The target is a GyrI-like small molecule binding domain-containing protein from an Actinomycetota bacterium.

Target sequence: MVIPAGNYLEVTHEGPISNLAPSYGEAYGVVFPQSGADLRGGPHLELYDAMLNPNADDYKMGILIPVK

Starting nanobody, numbered sequentially along the chain: QVQLVESGGGSVQAGGSLRLSCAASGTVDLNDGAGWFRQAPGKEREGVAALSASRGIKYYADSVKGRFTVSLDNAKNTVYLQMNSLKPEDTALYYCAASDDFGPLYKDPDGVKYWGQGTQVTVSA

Predicted complex (target, then binder):
Amino acid sequence: MVIPAGNYLEVTHEGPISNLAPSYGEAYGVVFPQSGADLRGGPHLELYDAMLNPNADDYKMGILIPVK
Amino acid sequence: QVQLVESGGGSVQAGGSLRLSCAASGTVDLNDGAGWFRQAPGKEREGVAALSASRGIKYYADSVKGRFTVSLDNAKNTVYLQMNSLKPEDTALYYCAASDDFGPLYKDPDGVKYWGQGTQVTVSA
């Protein structure tokens, strides 16, 4: 699997995809500011498994924040 | 013959939701790269959201992350854009795009292989 080159801060979302907005709030509003990292140019990404049911309570995916 | 057909555009008040659909003809494979661009009046076309199911990766523009979700239904050969918490600045003509590679869908629109005709989304305050 190929991810565009560079550093990323990964924050795991756990739960149905309908709860994704709070996870983004946590990732960009809490975790990233506390990390001390600076944003890098490049794509804001998610890593997911297309085989999993995104509506399941145990669904997981990665939120990838591009950092310097 | 048209290879990508968008639907689901329309008018909605701020805070509302819309779901865009893009049906691909049977000769177009969406697994390696499918997504959405948008163009507002007086602005350049910008990437909004894209995925590569074969690579397990999605892209979102900074302005839509956490609000929009791109997904693929392989059985229907259709890519979707679920747009929640819509804002007036989301008003634009939205284009479906398909590519043989993920890169064109977020950094190089000249590398996009197929474009849809566009569907208008209008968000009023």

Every structure and binding outcome described here is a computational prediction, not a measurement.

The first candidate makes the replacement F102W in the binder's CDR3, and computed binding goes up. Both phenylalanine and tryptophan rest against L45, on a strand of the target. The larger ring may cover this hydrophobic side chain better, though it finds no new partner. W102 enters the template, the best design so far, on which each new candidate is built and against which it is judged.

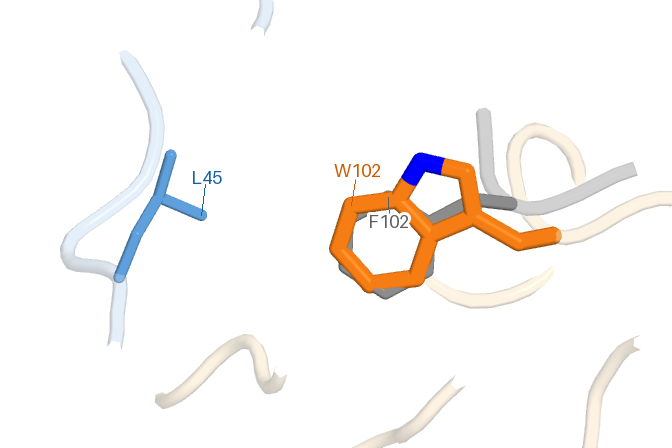
F102W beside target L45, with the old side chain in gray, the new one in orange and the target in blue. The close-ups each come from a single predicted structure, whose polar contacts are dashed; a bond that most other predictions lack is treated as absent in the text.

With Y106D, also in CDR3, the modelled interaction gets stronger. The tyrosine lies against target P4 and P43, whereas the aspartate makes no lasting contact. Elsewhere, binder R55 picks up target M1, while binder I57 and K65 lose target L45 and Y24, respectively. These contacts do not readily explain the gain, though removing the ring may let the binder settle differently. D106 is carried forward.

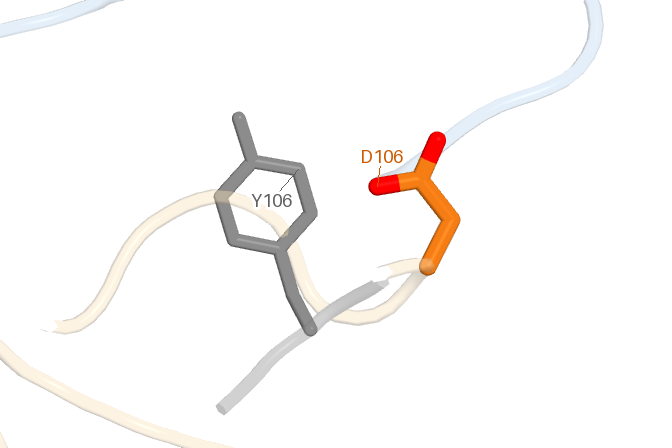
Y106D, with the old binder laid onto the new pose and no target residue close enough to draw.

Combining S52G, I57S, K58R and Y59S in CDR2 sends computed binding sharply down. The candidate has no reliably predicted placement on the target. In the template, binder S52 and I57 make only glancing contacts, K58 pairs its backbone with target E46 and leans on Y48, and binder Y59 covers target P43 and L45. The serines remove much nonpolar surface, a plausible cost, but no single replacement can be blamed. The template is unchanged.

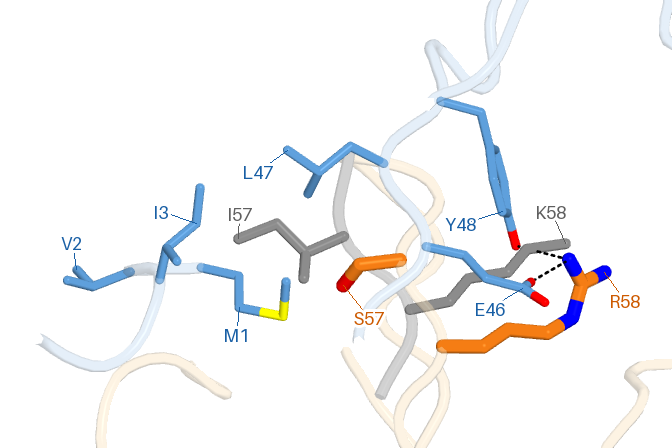
K58R and I57S with target M1, V2, I3, E46, L47 and Y48.

The next candidate carries S52N, I57V and K58R in CDR2 and D101S in CDR3, and its modelled interaction is stronger. Binder R58 keeps the lysine's contacts and adds a salt bridge to target E46, an interaction that suits arginine's long reach and broad charged group. Binder V57 sits against target V2 and L47, which isoleucine only grazed. Binder N52 brushes target V2 and Y48, and position 101 has no persistent contact before or after.

Around them, binder Y59 gains a hydrogen bond to the backbone of target V2, binder L105 meets target P43, and binder R55 leaves target M1. The salt bridge and closer fit are attractive explanations, but the credit belongs to the set as a whole. All four replacements join the template.

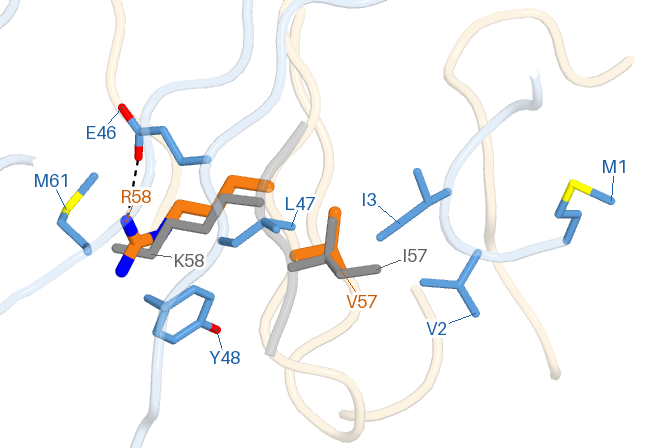
K58R and I57V among target M1, V2, I3, E46, L47, Y48 and M61.

Computed binding falls steeply when R55K and V57T in CDR2 are combined with G103S and L105S in CDR3. No dependable complex emerges. In the template, binder R55 touches target V2, binder V57 touches target V2 and L47, and binder G103 and L105 lie by target M1 and P43, respectively. Threonine and serine at 57 and 105 put hydroxyls where nonpolar groups meet the target, which may be unfavorable, although the effects cannot be separated.

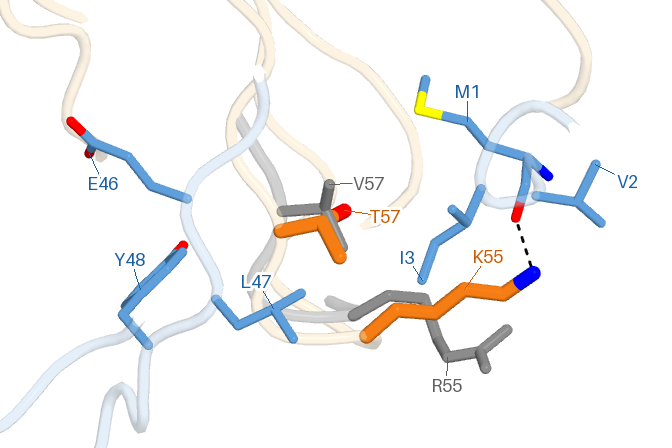
V57T and R55K with target M1, V2, I3, E46, L47 and Y48.

G56P, R58E, Y59M and G103H together make the modelled interaction much weaker. The binder's position becomes uncertain, and there are several possible causes. Proline lacks the amide hydrogen and flexibility of binder G56, whose backbone bonds to that of target Y48. Glutamate at 58 would face the like charge of target E46, and methionine lacks the hydroxyl of binder Y59. Histidine adds bulk where binder G103 skims target M1.

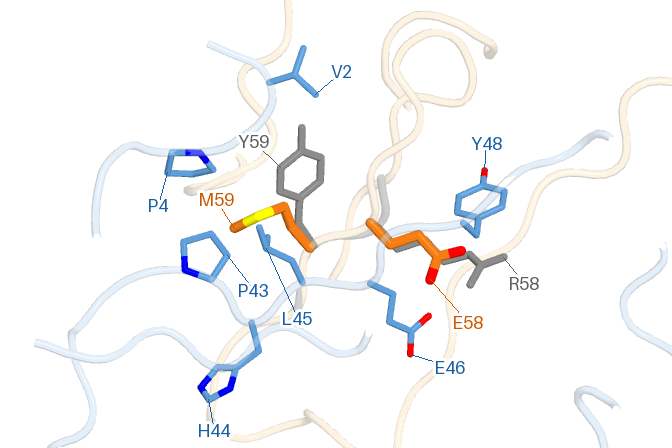
R58E and Y59M laid onto the earlier design's pose, with target V2, P4, P43, H44, L45, E46 and Y48.

On its own, G56N lowers computed binding by a wide margin. The asparagine keeps the backbone hydrogen bond with target Y48 and even adds contact with that residue, so the contacts do not account for the loss. Glycine can adopt backbone angles that are costly for other residues, and CDR2 may need that freedom here.

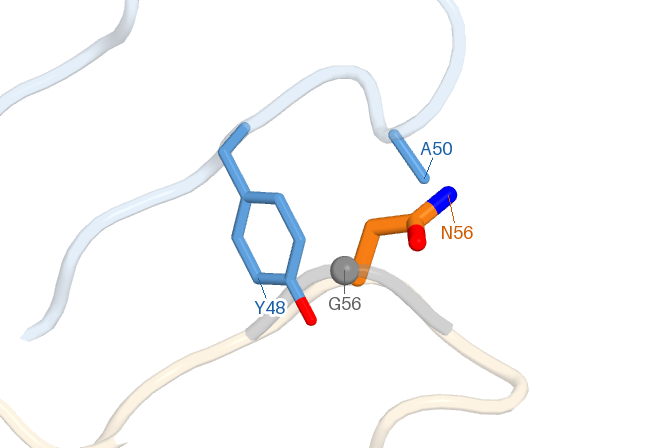
G56N next to target Y48 and A50.

Changing the binder by N52D leaves the modelled interaction far weaker. The asparagine lightly touches target V2 and Y48, while the aspartate settles against target M1. Since the two side chains are almost the same size, the likelier problem is the negative charge or the loss of the amide as a hydrogen-bond donor.

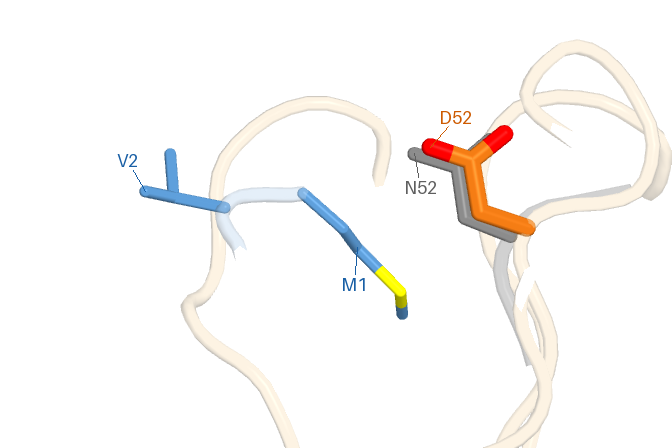
N52D near target M1 and V2.

For R58F, computed binding drops heavily. Binder R58 provides backbone pairing and a salt bridge with target E46, along with contact to target Y48. Phenylalanine might in principle lie against that tyrosine, but it cannot complement the glutamate, and the candidate has no trustworthy bound arrangement.

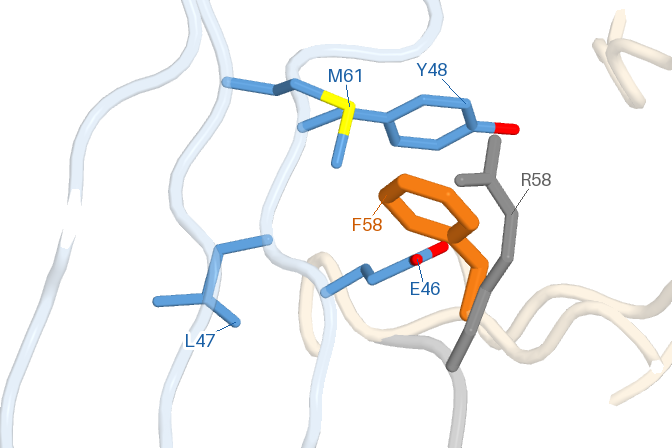
R58F with target E46, L47, Y48 and M61.

The candidate with N52E also shows a large fall in computed binding. The glutamate holds no consistent contact, giving up the asparagine's light touch on target V2 and Y48. Binder Y59 gains target P4 but loses its hydrogen bond to V2, and binder L105 comes off target P43. Together with N52D, this suggests that an acid at 52 is poorly tolerated and may unsettle more valuable contacts nearby.

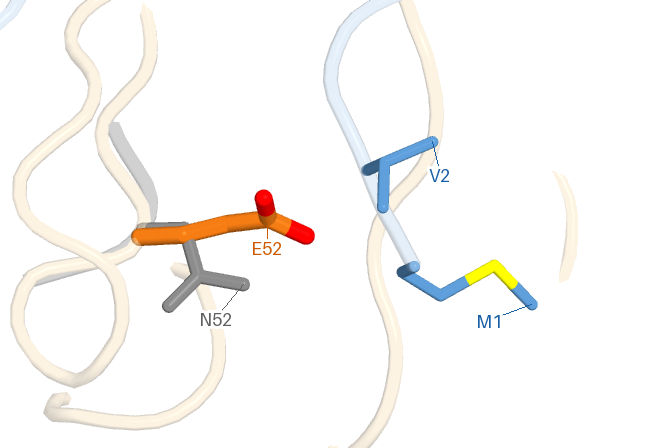
N52E near target M1 and V2.

A53M, in CDR2, weakens the modelled interaction considerably. The alanine just reaches target Y48, and methionine adds only a faint contact with target A50. So small a change in contacts does not explain the result. The longer side chain may disturb the loop without finding a pocket to fill.

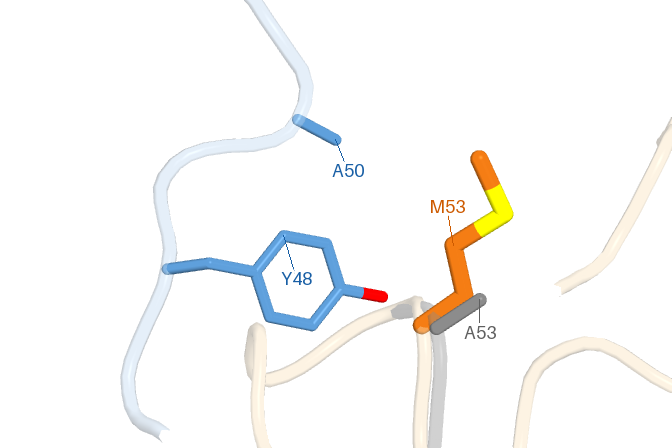
A53M beside target Y48 and A50.

Tested alone, Y59M takes computed binding a long way down. Methionine keeps the tyrosine's contacts with target P43 and L45 and adds M1 and P4, but loses both the contact and the hydrogen bond with target V2. Binder V57 gains target M1 and I3. At target H44, the backbone of binder Y60 gains a hydrogen bond, while binder D62 loses its bond and K65 its contact. The added nonpolar contacts apparently cannot replace a rigid ring that positions a hydroxyl at the target's backbone.

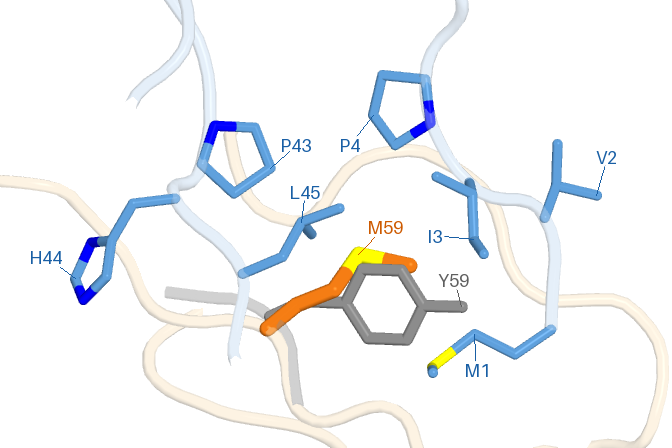
Y59M among target M1, V2, I3, P4, P43, H44 and L45.

The modelled interaction becomes much weaker with G56T. Threonine preserves the glycine's backbone pairing with target Y48, lies against that residue and makes a further hydrogen bond to its backbone. As with asparagine, extra contacts accompany a poorer outcome. That fits the inference that a side chain at 56 strains the loop.

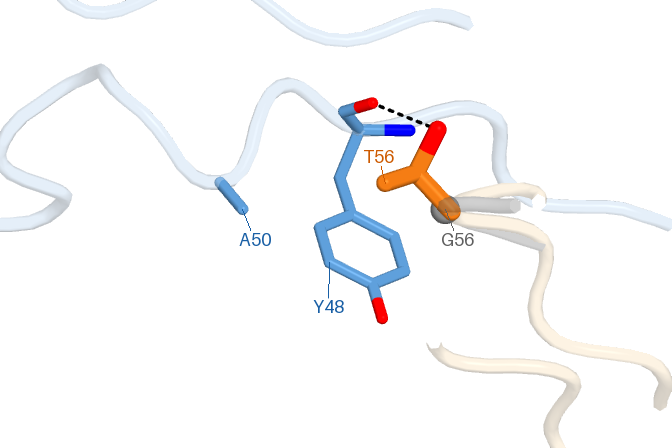
G56T next to target Y48 and A50.

A candidate joining N52P, R55K and Y59F in CDR2 with P104D in CDR3 loses a great deal of computed binding. Binder positions 52 and 55 no longer keep any regular contact. F59 still covers target P43 and L45 and adds P4, but has no hydroxyl to bond to target V2. Binder position 104 moves from target P4 to P43, and binder V57 gains target L45. Positions 52, 55 and 59 all let go of target V2, which may matter, although no replacement is isolated here.

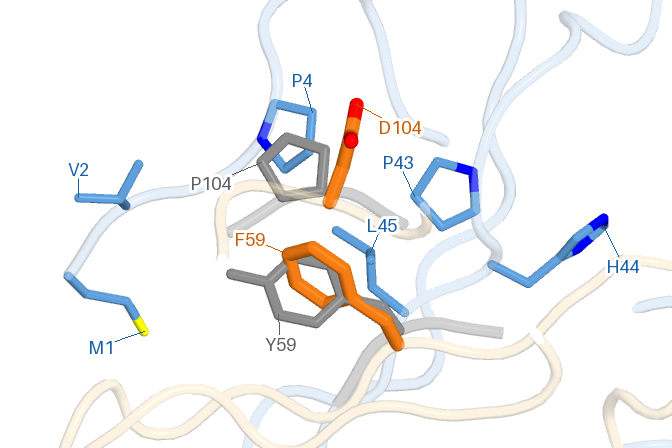
Y59F and P104D with target M1, V2, P4, P43, H44 and L45.

R58T produces a far weaker modelled interaction. Threonine generally suits strand-like backbones, yet the binder no longer docks convincingly. Short and uncharged, it cannot reproduce the arginine's salt bridge to target E46 and offers less surface to target Y48. Backbone pairing alone seems insufficient at this position.

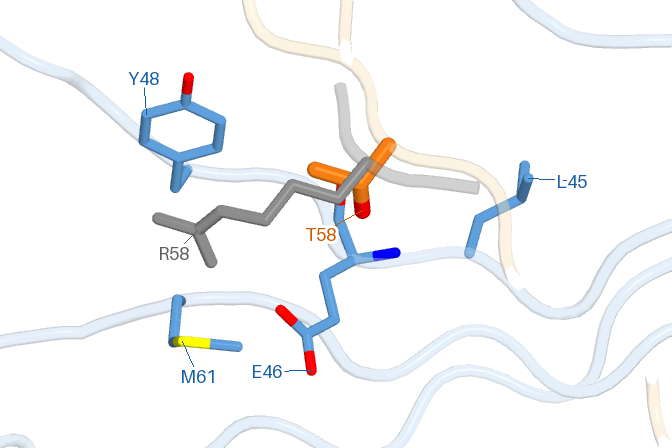
R58T laid onto the earlier design's pose, with target L45, E46, Y48 and M61.

With R58Y, computed binding goes down sharply. Tyrosine offers both a ring for target Y48 and a hydroxyl that could bond to target E46, but the prediction settles on no credible complex. Phenylalanine, threonine and tyrosine all fare badly, while lysine and arginine both support a bound model. The simplest reading is that binder position 58 needs a long, positively charged side chain.

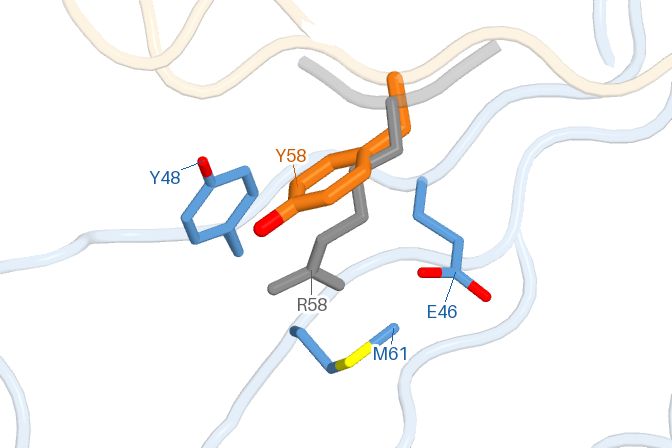
R58Y laid onto the earlier design's pose, with target E46, Y48 and M61.

Under R55P, G56K, V57N and G103K, the modelled interaction weakens greatly. With no well-defined pose, only the template's contacts offer clues. The replacements remove the arginine that touches target V2 and the glycine paired with target Y48, put a polar amide by target V2 and L47, and add a long charged chain near target M1. Any of these could contribute.

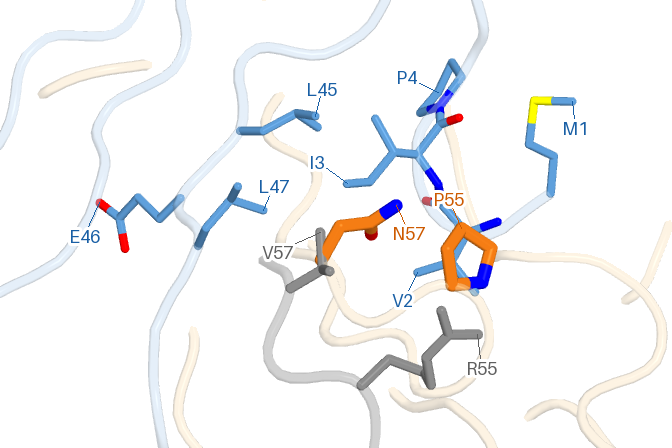
V57N and R55P laid onto the earlier design's pose, with target M1, V2, I3, P4, L45, E46 and L47.

The best design overall is the template established by the fourth candidate, carrying S52N, I57V, K58R, D101S, F102W and Y106D. Its computed binding is far above that of the starting nanobody, and its interface is predicted with confidence.

Final sequence: QVQLVESGGGSVQAGGSLRLSCAASGTVDLNDGAGWFRQAPGKEREGVAALNASRGVRYYADSVKGRFTVSLDNAKNTVYLQMNSLKPEDTALYYCAASDSWGPLDKDPDGVKYWGQGTQVTVSA

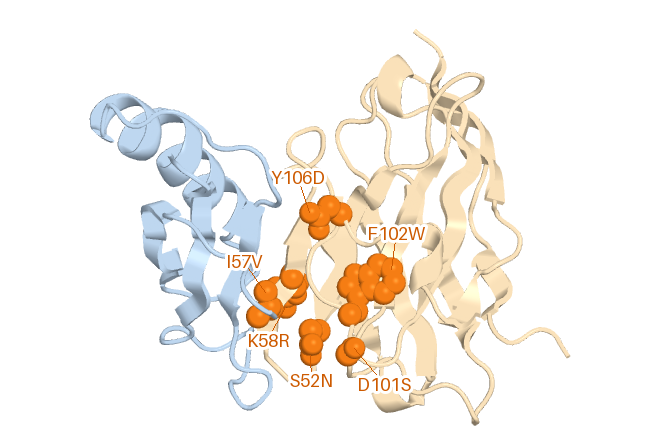
The final complex, with the target in pale blue, the binder in pale orange and the side chains that differ from the start as orange spheres.

The predictions favor a binder that runs CDR2 and the adjoining framework along the target's strand, pairing the backbones of binder G56, R58 and Y60 with those of target Y48, E46 and H44. Along this stretch they prefer glycine at 56 and a long cation at 58, with arginine bridging to target E46. They also favor a compact nonpolar residue at 57 against target V2 and L47, and tyrosine at 59 to cover target P43 and L45 while bonding to the backbone of V2.

Supporting contacts come from binder R55 on target V2, binder D62 and K65 at target H44, and binder K65 on target Y28. In CDR3, binder P104 and L105 give nonpolar cover to target P4 and P43. Tryptophan at 102 and aspartate at 106 are each preferred to the original residue, although neither is among the final model's main contacts.

The predictions argue against acids at binder position 52, the bulk of methionine at 53, side chains at 56, uncharged residues at 58 and giving up the tyrosine at 59. Polar residues at 57 and 105 are suspect too, though they appear only in combinations. On this target, added contacts do not reliably raise computed binding, and preserving the shape and polar pairings of CDR2 appears to matter more.